The target is a PaREP1 family protein from Vulcanisaeta.

Target sequence: MSSMNELIKELRINEVINALITAFKAGNRDYVSSATELLHEEFTYTVSESIELTGDTLKRASILYALYCLSLGILRLMNNEDLTINPIELLRTSVDNGDLSGLTQSLITASALLIKGDESWIKDFNELIQVVNNELFRRILSSFLEVIRVVKTVNP

Starting minibinder sequence: GDEELFFKLFEIASKLHEEAKEMAEKFKELDYNLSIVSFIFDIIQSVYNSYKNGKMGLEKALDLMEKFFPKFEKNFNIMLKKYEELEAKS

Backbone model:
């Protein structure tokens, strides 16, 4: 059986997401918190090993960042934190301004909604991605689309 | 000493990140450059927070800062050069 660290390092996306959702359903906050730290550590390592954020390195870093946002969204749910922010409005503003902090908060909120089974925002999310010109943000959002797809598969 | 250097590098990175945000407000063409600079700054901020909260030792924190600060500075300077070119045309 592969450890969470091994799953993350090998970027086994389906298995990482399945383990996070399983831990969420079991109420295992420590597991999700540890996975969050491992995801950020591997993201940091991926960026540190690269001279430039291009090609495969950017793709890998973007997927890890999307998974990191998912894990933070799960923690937000486990902590009973407020989900009243409209993630699409925040996302649109953040993309327009090149605001990574806002992008991150929108994806954390979207992740929490997704895990709760609230998919009301997904249509607008799909439409927004089509008009994003910022290449970094497009790659992160495209990676988050894959996260959405996998979550819907493993948590129907 | 080492701790003073760590905090100074973070202070410089923070000030440059604020300048990057101001540059991008003026020229939409810089949005991509800002997002790259911010992506690297997020790592720098995380290292700072980990050290400040006692989750990371000074030796490791400074080592990571010394790895990421040059990457941040390089991308900031790329952005600054492009900003100056755009400003000269306007």
């Amino acid at each position: 059986m592969s450890s969470m660290n091994e799953l993350i390092k090998e970027l086994r996306i389906n298995e990482v997401i399945n383990a996070l959702i399983t831990a969420f359903k079991a109420g295992n906050r420590d597991y999700v918190s540890s996975a969050t730290e491992l995801l950020h550590e591997e993201f940091t390592y991926t960026v540190s090993e690269s001279i430039e954020l291009t090609g495969d390195t950017l793709k890998r870093a973007s997927i890890l960042y999307a998974l990191y946002c998912l894990s933070l969204g799960i923690l937000r749910l486990m902590n009973n934190e407020d989900l009243t922010i409209n993630p699409i409005e925040l996302l649109r503003t953040s993309v327009d301004n090149g605001d990574l902090s806002g992008l991150t908060q929108s994806l954390i909120t979207a992740s929490a909604l997704l895990i709760k089974g609230d998919e009301s925002w997904i249509k607008d999310f799909n439409e927004l991605i089509q008009v994003v010109n910022n290449e970094l943000f497009r790659r992160i959002l495209s990676s988050f689309l894959e996260v959405i797809r996998v979550v819907k598969t493993v948590n129907p | 000493g080492d701790e003073e250097l760590f905090f100074k590098l973070f202070e410089i990175a923070s000030k440059l990140h604020e300048e990057a945000k101001e540059m991008a407000e003026k020229f939409k063409e810089l949005d991509y450059n800002l997002s790259i600079v911010s992506f690297i700054f997020d790592i720098i901020q995380s290292v700072y927070n980990s050290y400040k909260n006692g989750k990371m030792g000074l030796e490791k924190a400074l080592d990571l800062m010394e790895k990421f600060f040059p990457k941040f500075e390089k991308n900031f300077n790329i952005m600054l050069k492009k900003y100056e070119e755009l400003e000269a045309k306007s």

Every structure here is a computed model of the binder with its target, and every binding outcome is a prediction from those models, not a measurement.

Our first mutant carries K71S, and predicted binding is weaker. In the starting design, Lys71 on the binder's third helix rests against target Ser48 and hydrogen bonds to the backbone of target Ser50. Serine is probably too short to do the same, but the mutant cannot be placed reliably on the target, so its contacts are unknown. The starting design remains the current lead.

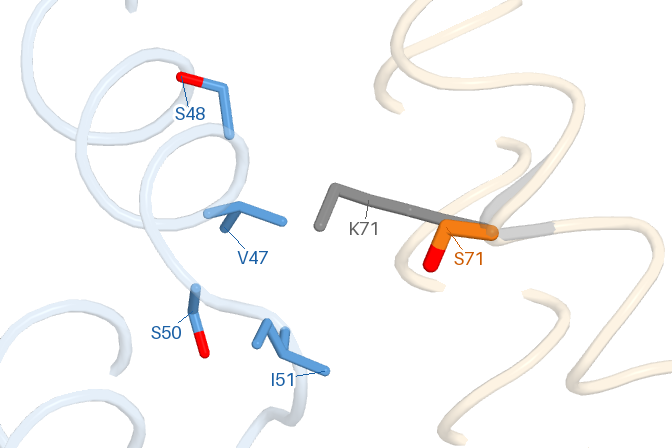
K71S is laid onto the starting design's pose near target Val47, Ser48, Ser50 and Ile51, with the old side chain gray, the new one orange and target residues blue. Dashes in these pictures mark polar contacts in a single prediction; the discussion ignores those that don't recur across predictions.

One turn along that helix, K74R leaves predicted affinity about the same. The binder's lysine only grazes target Ile51 and Glu52, and arginine grazes just Ile51. A hydrogen bond appears elsewhere, between binder Ser46 and target His40, without an evident benefit. We keep the lysine.

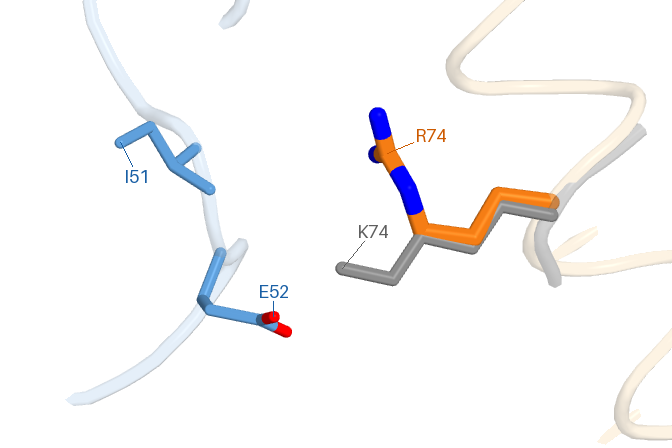
K74R is shown beside target Ile51 and Glu52.

On the binder's second helix, Y32V makes no appreciable difference to predicted binding. Tyrosine lies against target Glu135 and Leu136, whereas the smaller valine meets target Asn134, and binder Ile36 loses touch with Leu136. The aromatic ring therefore seems dispensable, though the current lead retains it.

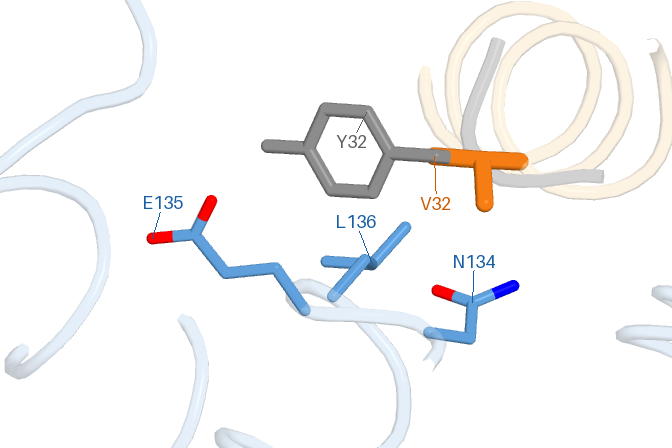
Y32V appears with target Asn134, Glu135 and Leu136.

The substitution I43P, also in the second helix, is predicted to improve binding. Isoleucine sits against target Phe43 and Val47, and proline against target Phe43 and Thr44. Meanwhile, binder Asp31 reaches target Asn97, and binder Asp42 gains a hydrogen bond to target His40. Proline usually strains a helix, but its compact side chain may let this one settle closer to the target. This mutant becomes the current lead.

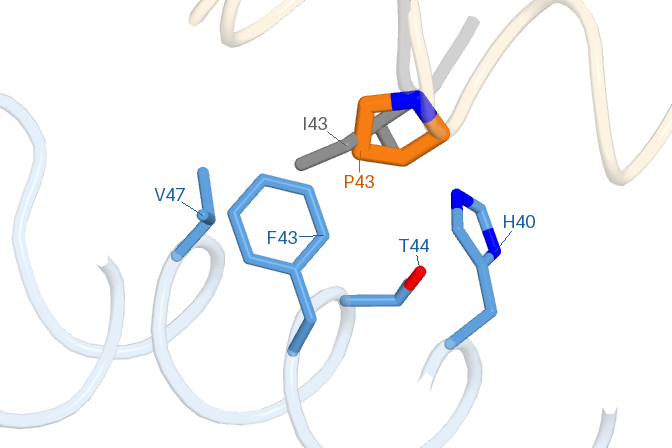
I43P is drawn with target His40, Phe43, Thr44 and Val47.

With D31H, earlier in the same helix, predicted affinity increases. Aspartate simply touches target Asn97. Histidine keeps that contact and adds a hydrogen bond to the backbone of target Asp96. Its ring can donate a hydrogen bond, which a charged aspartate side chain cannot, and removing a negative charge near Asp96 may also help. Elsewhere, binder Lys74 gains a salt bridge to target Glu52, while binder Tyr32 leaves target Leu136. We carry D31H forward.

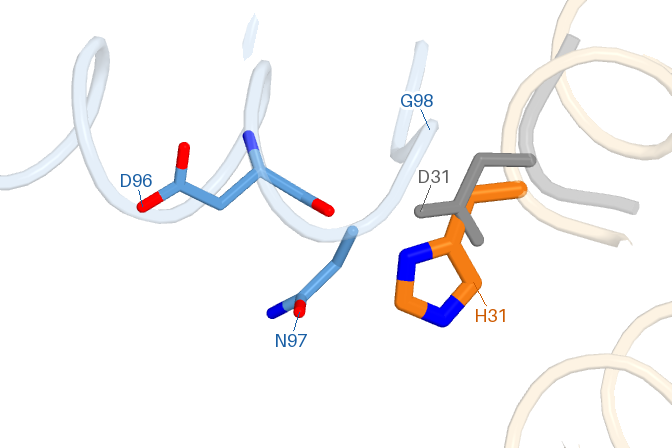
D31H is shown next to target Asp96, Asn97 and Gly98.

Reversing a charge on the second helix with D42K is predicted to impair binding. The aspartate's hydrogen bond to target His40 disappears, and lysine leans on target Tyr65 instead. Binder Ser46 gains packing against His40, but binder Pro43 separates from target Phe43. A short hydrogen bond acceptor seems to suit the target's histidine better than a long, positive side chain, and Asp42 stays in the binder.

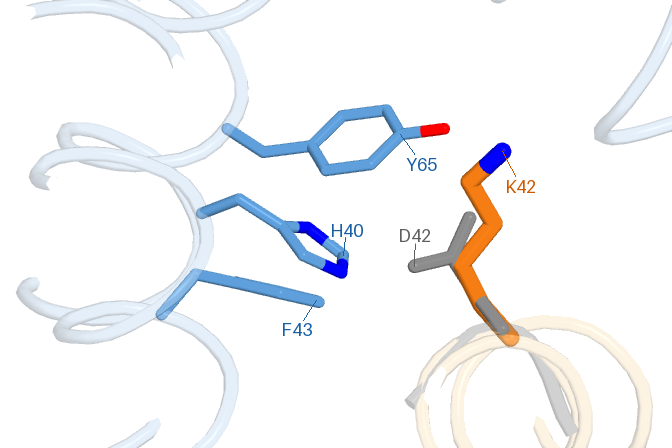
D42K appears among target His40, Phe43 and Tyr65.

The L64I mutant is level with the current lead by the score. Neither isomer makes a lasting contact with the target from this third-helix position. Binder Tyr32 returns to target Leu136, while binder Ser46 and Lys74 lose their polar links to target His40 and Glu52, respectively. These shifts may offset one another or simply matter little. We keep leucine.

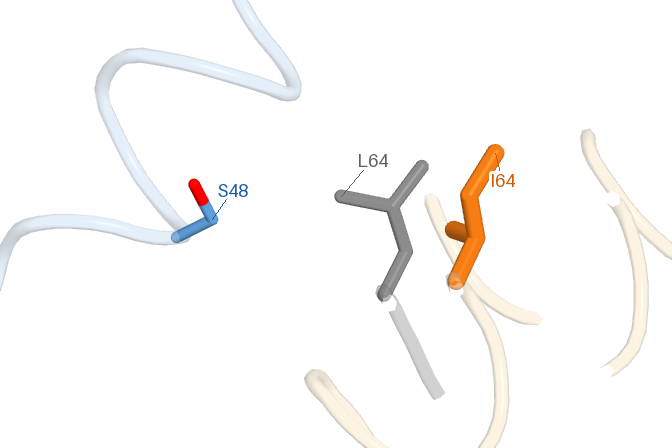
L64I is drawn with target Ser48.

K67L, a turn farther along, is predicted to diminish binding. The binder's lysine forms a salt bridge with target Glu49, whereas leucine has no charge to offer and only brushes target Ser48. Binder Tyr32 regains target Leu136, but that apparently does not make up for placing a hydrocarbon beside this polar stretch. The current lead stands.

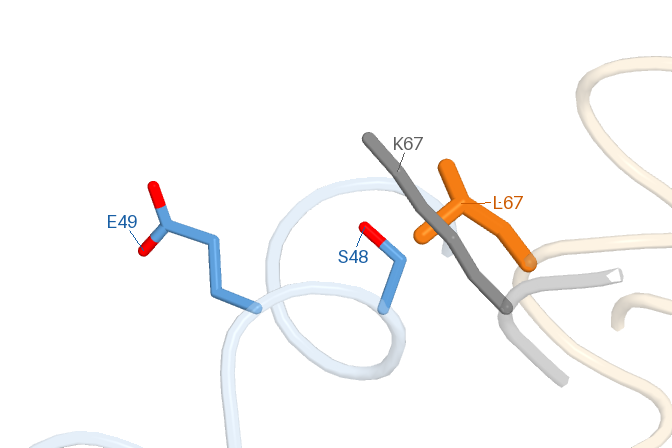
K67L is shown near target Ser48 and Glu49.

Back on the second helix we have S46F, and predicted binding is much stronger. Serine offers a hydrogen bond to target His40. Phenylalanine gives that up and spreads its ring across target His40, Glu41 and Thr44. Notice that these are polar residues, yet their ring faces and carbon atoms still provide a surface to cover, which plausibly explains the gain. Binder Lys60 also gains a hydrogen bond to target Tyr45, and binder Leu64 settles against that tyrosine, although binder Lys71 loses a hydrogen bond to the backbone of target Ser48. S46F joins the current lead.

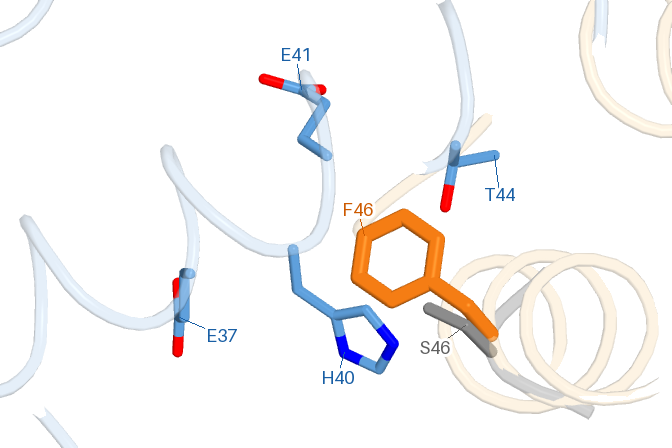
S46F appears with target Glu37, His40, Glu41 and Thr44.

The third-helix mutant F68L is superior by the score. Phenylalanine contacts target Thr44, Val47 and Ser48, and leucine keeps only Val47 and Ser48. The salt bridge from binder Lys74 to target Glu52 goes too, so the contacts alone do not explain the result. Perhaps a smaller hydrophobic residue fits more easily now that binder Phe46 also lies on target Thr44. We adopt the leucine.

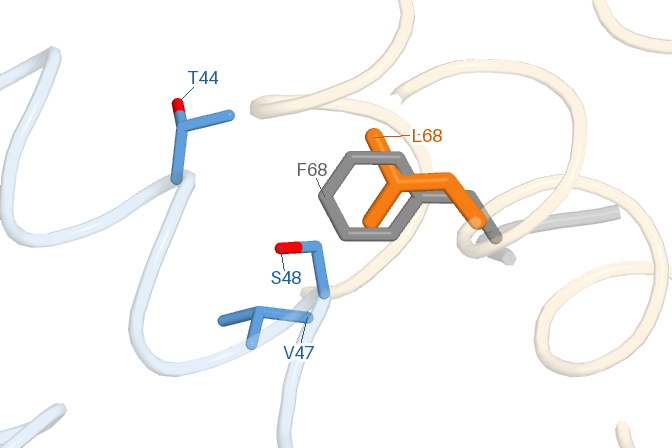
F68L is shown beside target Thr44, Val47 and Ser48.

At the same position, predicted affinity decreases with L68E. Glutamate still touches target Val47 and Ser48, and even adds hydrogen bonds to the side chain and backbone of Ser48. Binder Lys71 gains one to the backbone of target Val47. The likely difficulty is that stripping water from a charged group beside a valine costs more than these bonds repay. Leucine remains.

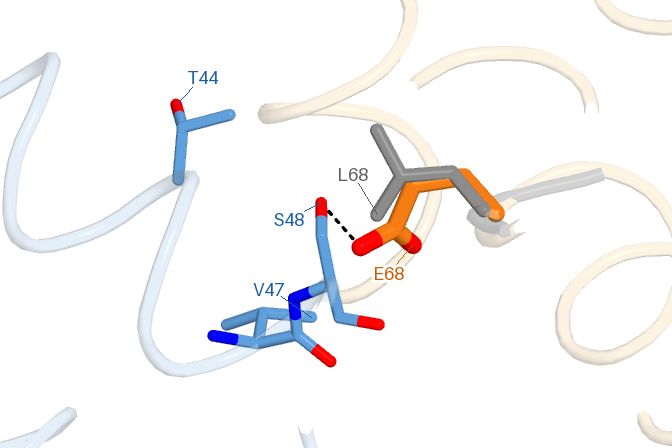
L68E is shown beside target Thr44, Val47 and Ser48.

Predicted binding is essentially unchanged by Y32E. In the current lead, this second-helix tyrosine lies along target Asn134, Glu135 and Leu136. Glutamate keeps Asn134 and hydrogen bonds to the backbone of Glu135, while binder Ile36 comes away from Leu136. Together with the valine mutant, this suggests a position tolerant of quite different chemistry. The substitution is not carried forward.

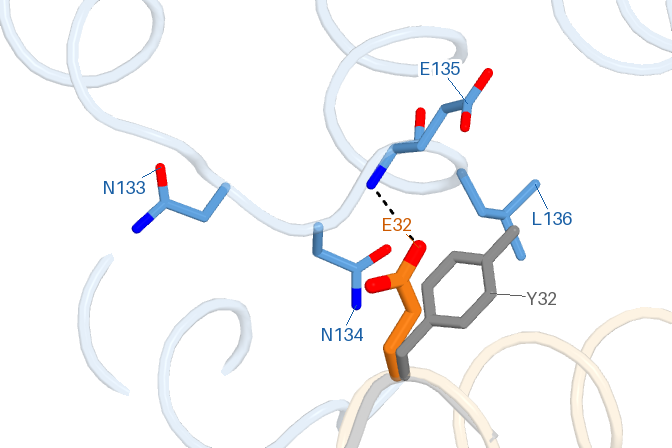
Y32E is drawn with target Asn133, Asn134, Glu135 and Leu136.

With K67N, predicted affinity holds steady. In the current lead, binder Lys67 no longer pairs with target Glu49 and merely skims target Ser48, to which asparagine makes a hydrogen bond. Polarity may be what separates asparagine from the earlier leucine, but the two enter different designs, and only leucine replaces a salt bridge. We stay with lysine.

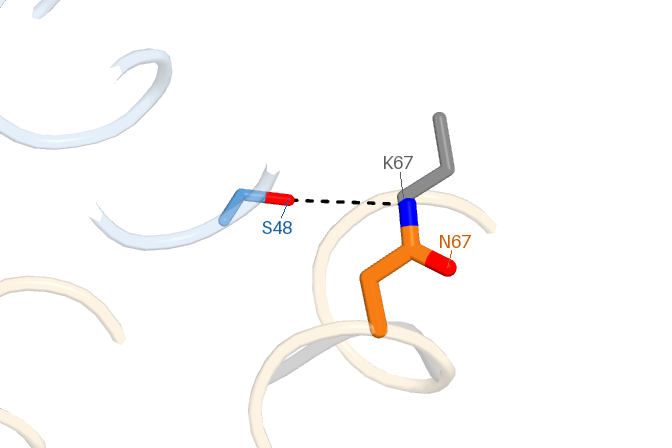
K67N appears next to target Ser48.

P43Q gives a mutant that is inferior by the score. Glutamine touches target Phe43, Thr44 and Val47, just as proline now does, so the clue lies with its neighbors. Binder Phe39 loses target Phe43 and Ile140 and picks up target Tyr65. Binder Ile40 loses target Leu53, while binder Lys71 gains target Val47. A longer, polar side chain appears to disturb the hydrophobic packing around it, and proline is retained.

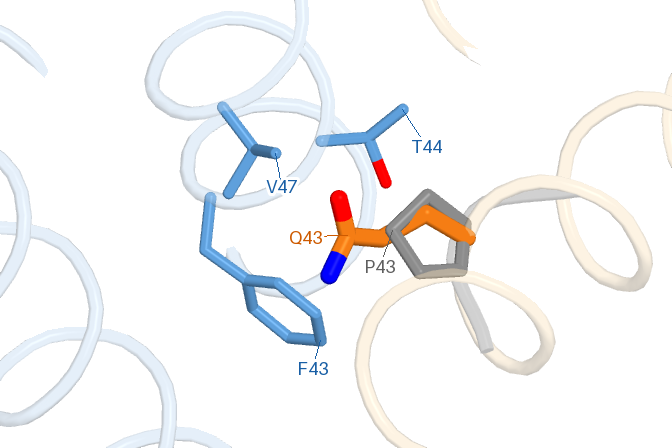
P43Q is shown with target Phe43, Thr44 and Val47.

P43A is predicted to bind about as well as the current lead. Alanine keeps target Thr44 and Val47 but misses target Phe43, while binder Phe39 adds target Tyr65 and binder Ile40 adds target Val47. Taken with isoleucine and glutamine, this suggests that compactness matters here more than proline's unusual backbone. The current lead is unchanged.

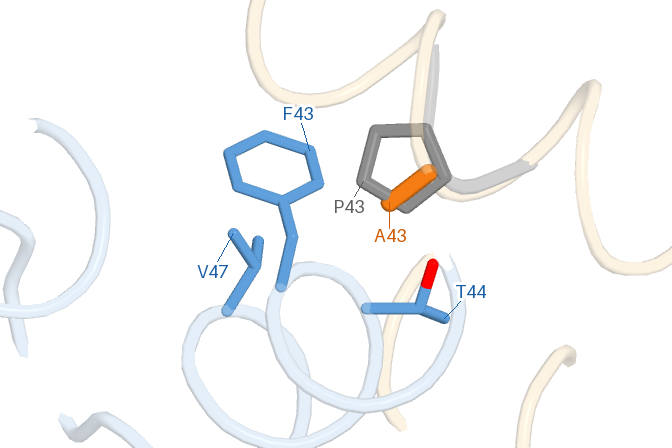
P43A is shown with target Phe43, Thr44 and Val47.

The best design overall thus combines I43P, D31H, S46F and F68L. Its predicted binding is much stronger than that of the starting design, and its interface is modeled with confidence.

Final sequence: GDEELFFKLFEIASKLHEEAKEMAEKFKELHYNLSIVSFIFDPIQFVYNSYKNGKMGLEKALDLMEKLFPKFEKNFNIMLKKYEELEAKS

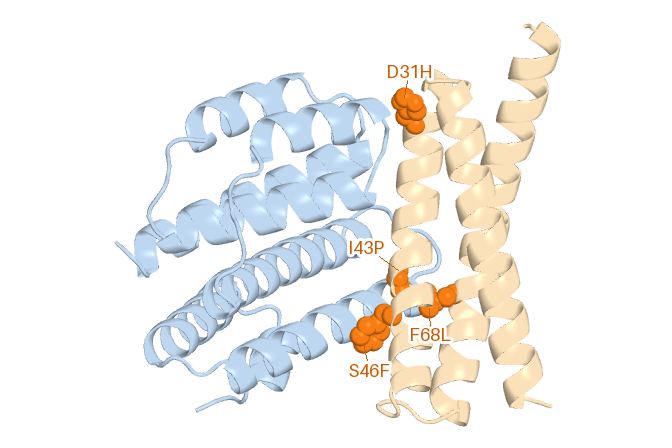
The whole final complex has the target in pale blue and the binder in pale orange, with side chains that differ from the start as orange spheres.

So what does this target want from a binder? The predictions favor a hydrophobic center on the second helix. There, binder Phe39 sits among target Phe43, Leu53, Ala61, Leu100, Leu136 and Ile140, flanked by binder Ile36 and Ile40, although no mutant tests these positions directly. Beside that center, the favored binder has a compact proline or alanine at 43, an aromatic ring at 46 covering target His40, Glu41 and Thr44, and a medium-sized hydrophobic residue such as leucine at 68.

Around the rim, the predictions favor polar partners: histidine at binder position 31 for the backbone of target Asp96, aspartate at 42 for target His40, lysine at 71 for the target backbone at Ser48 and Ser50, and probably a polar residue at 67. Binder position 32 is permissive, and conservative substitutions at 64 and 74 make little difference where tried. The choices they disfavor are a longer side chain at 43, lysine at 42, leucine in place of a salt bridge at 67, a negative charge at 68 and a short serine at 71.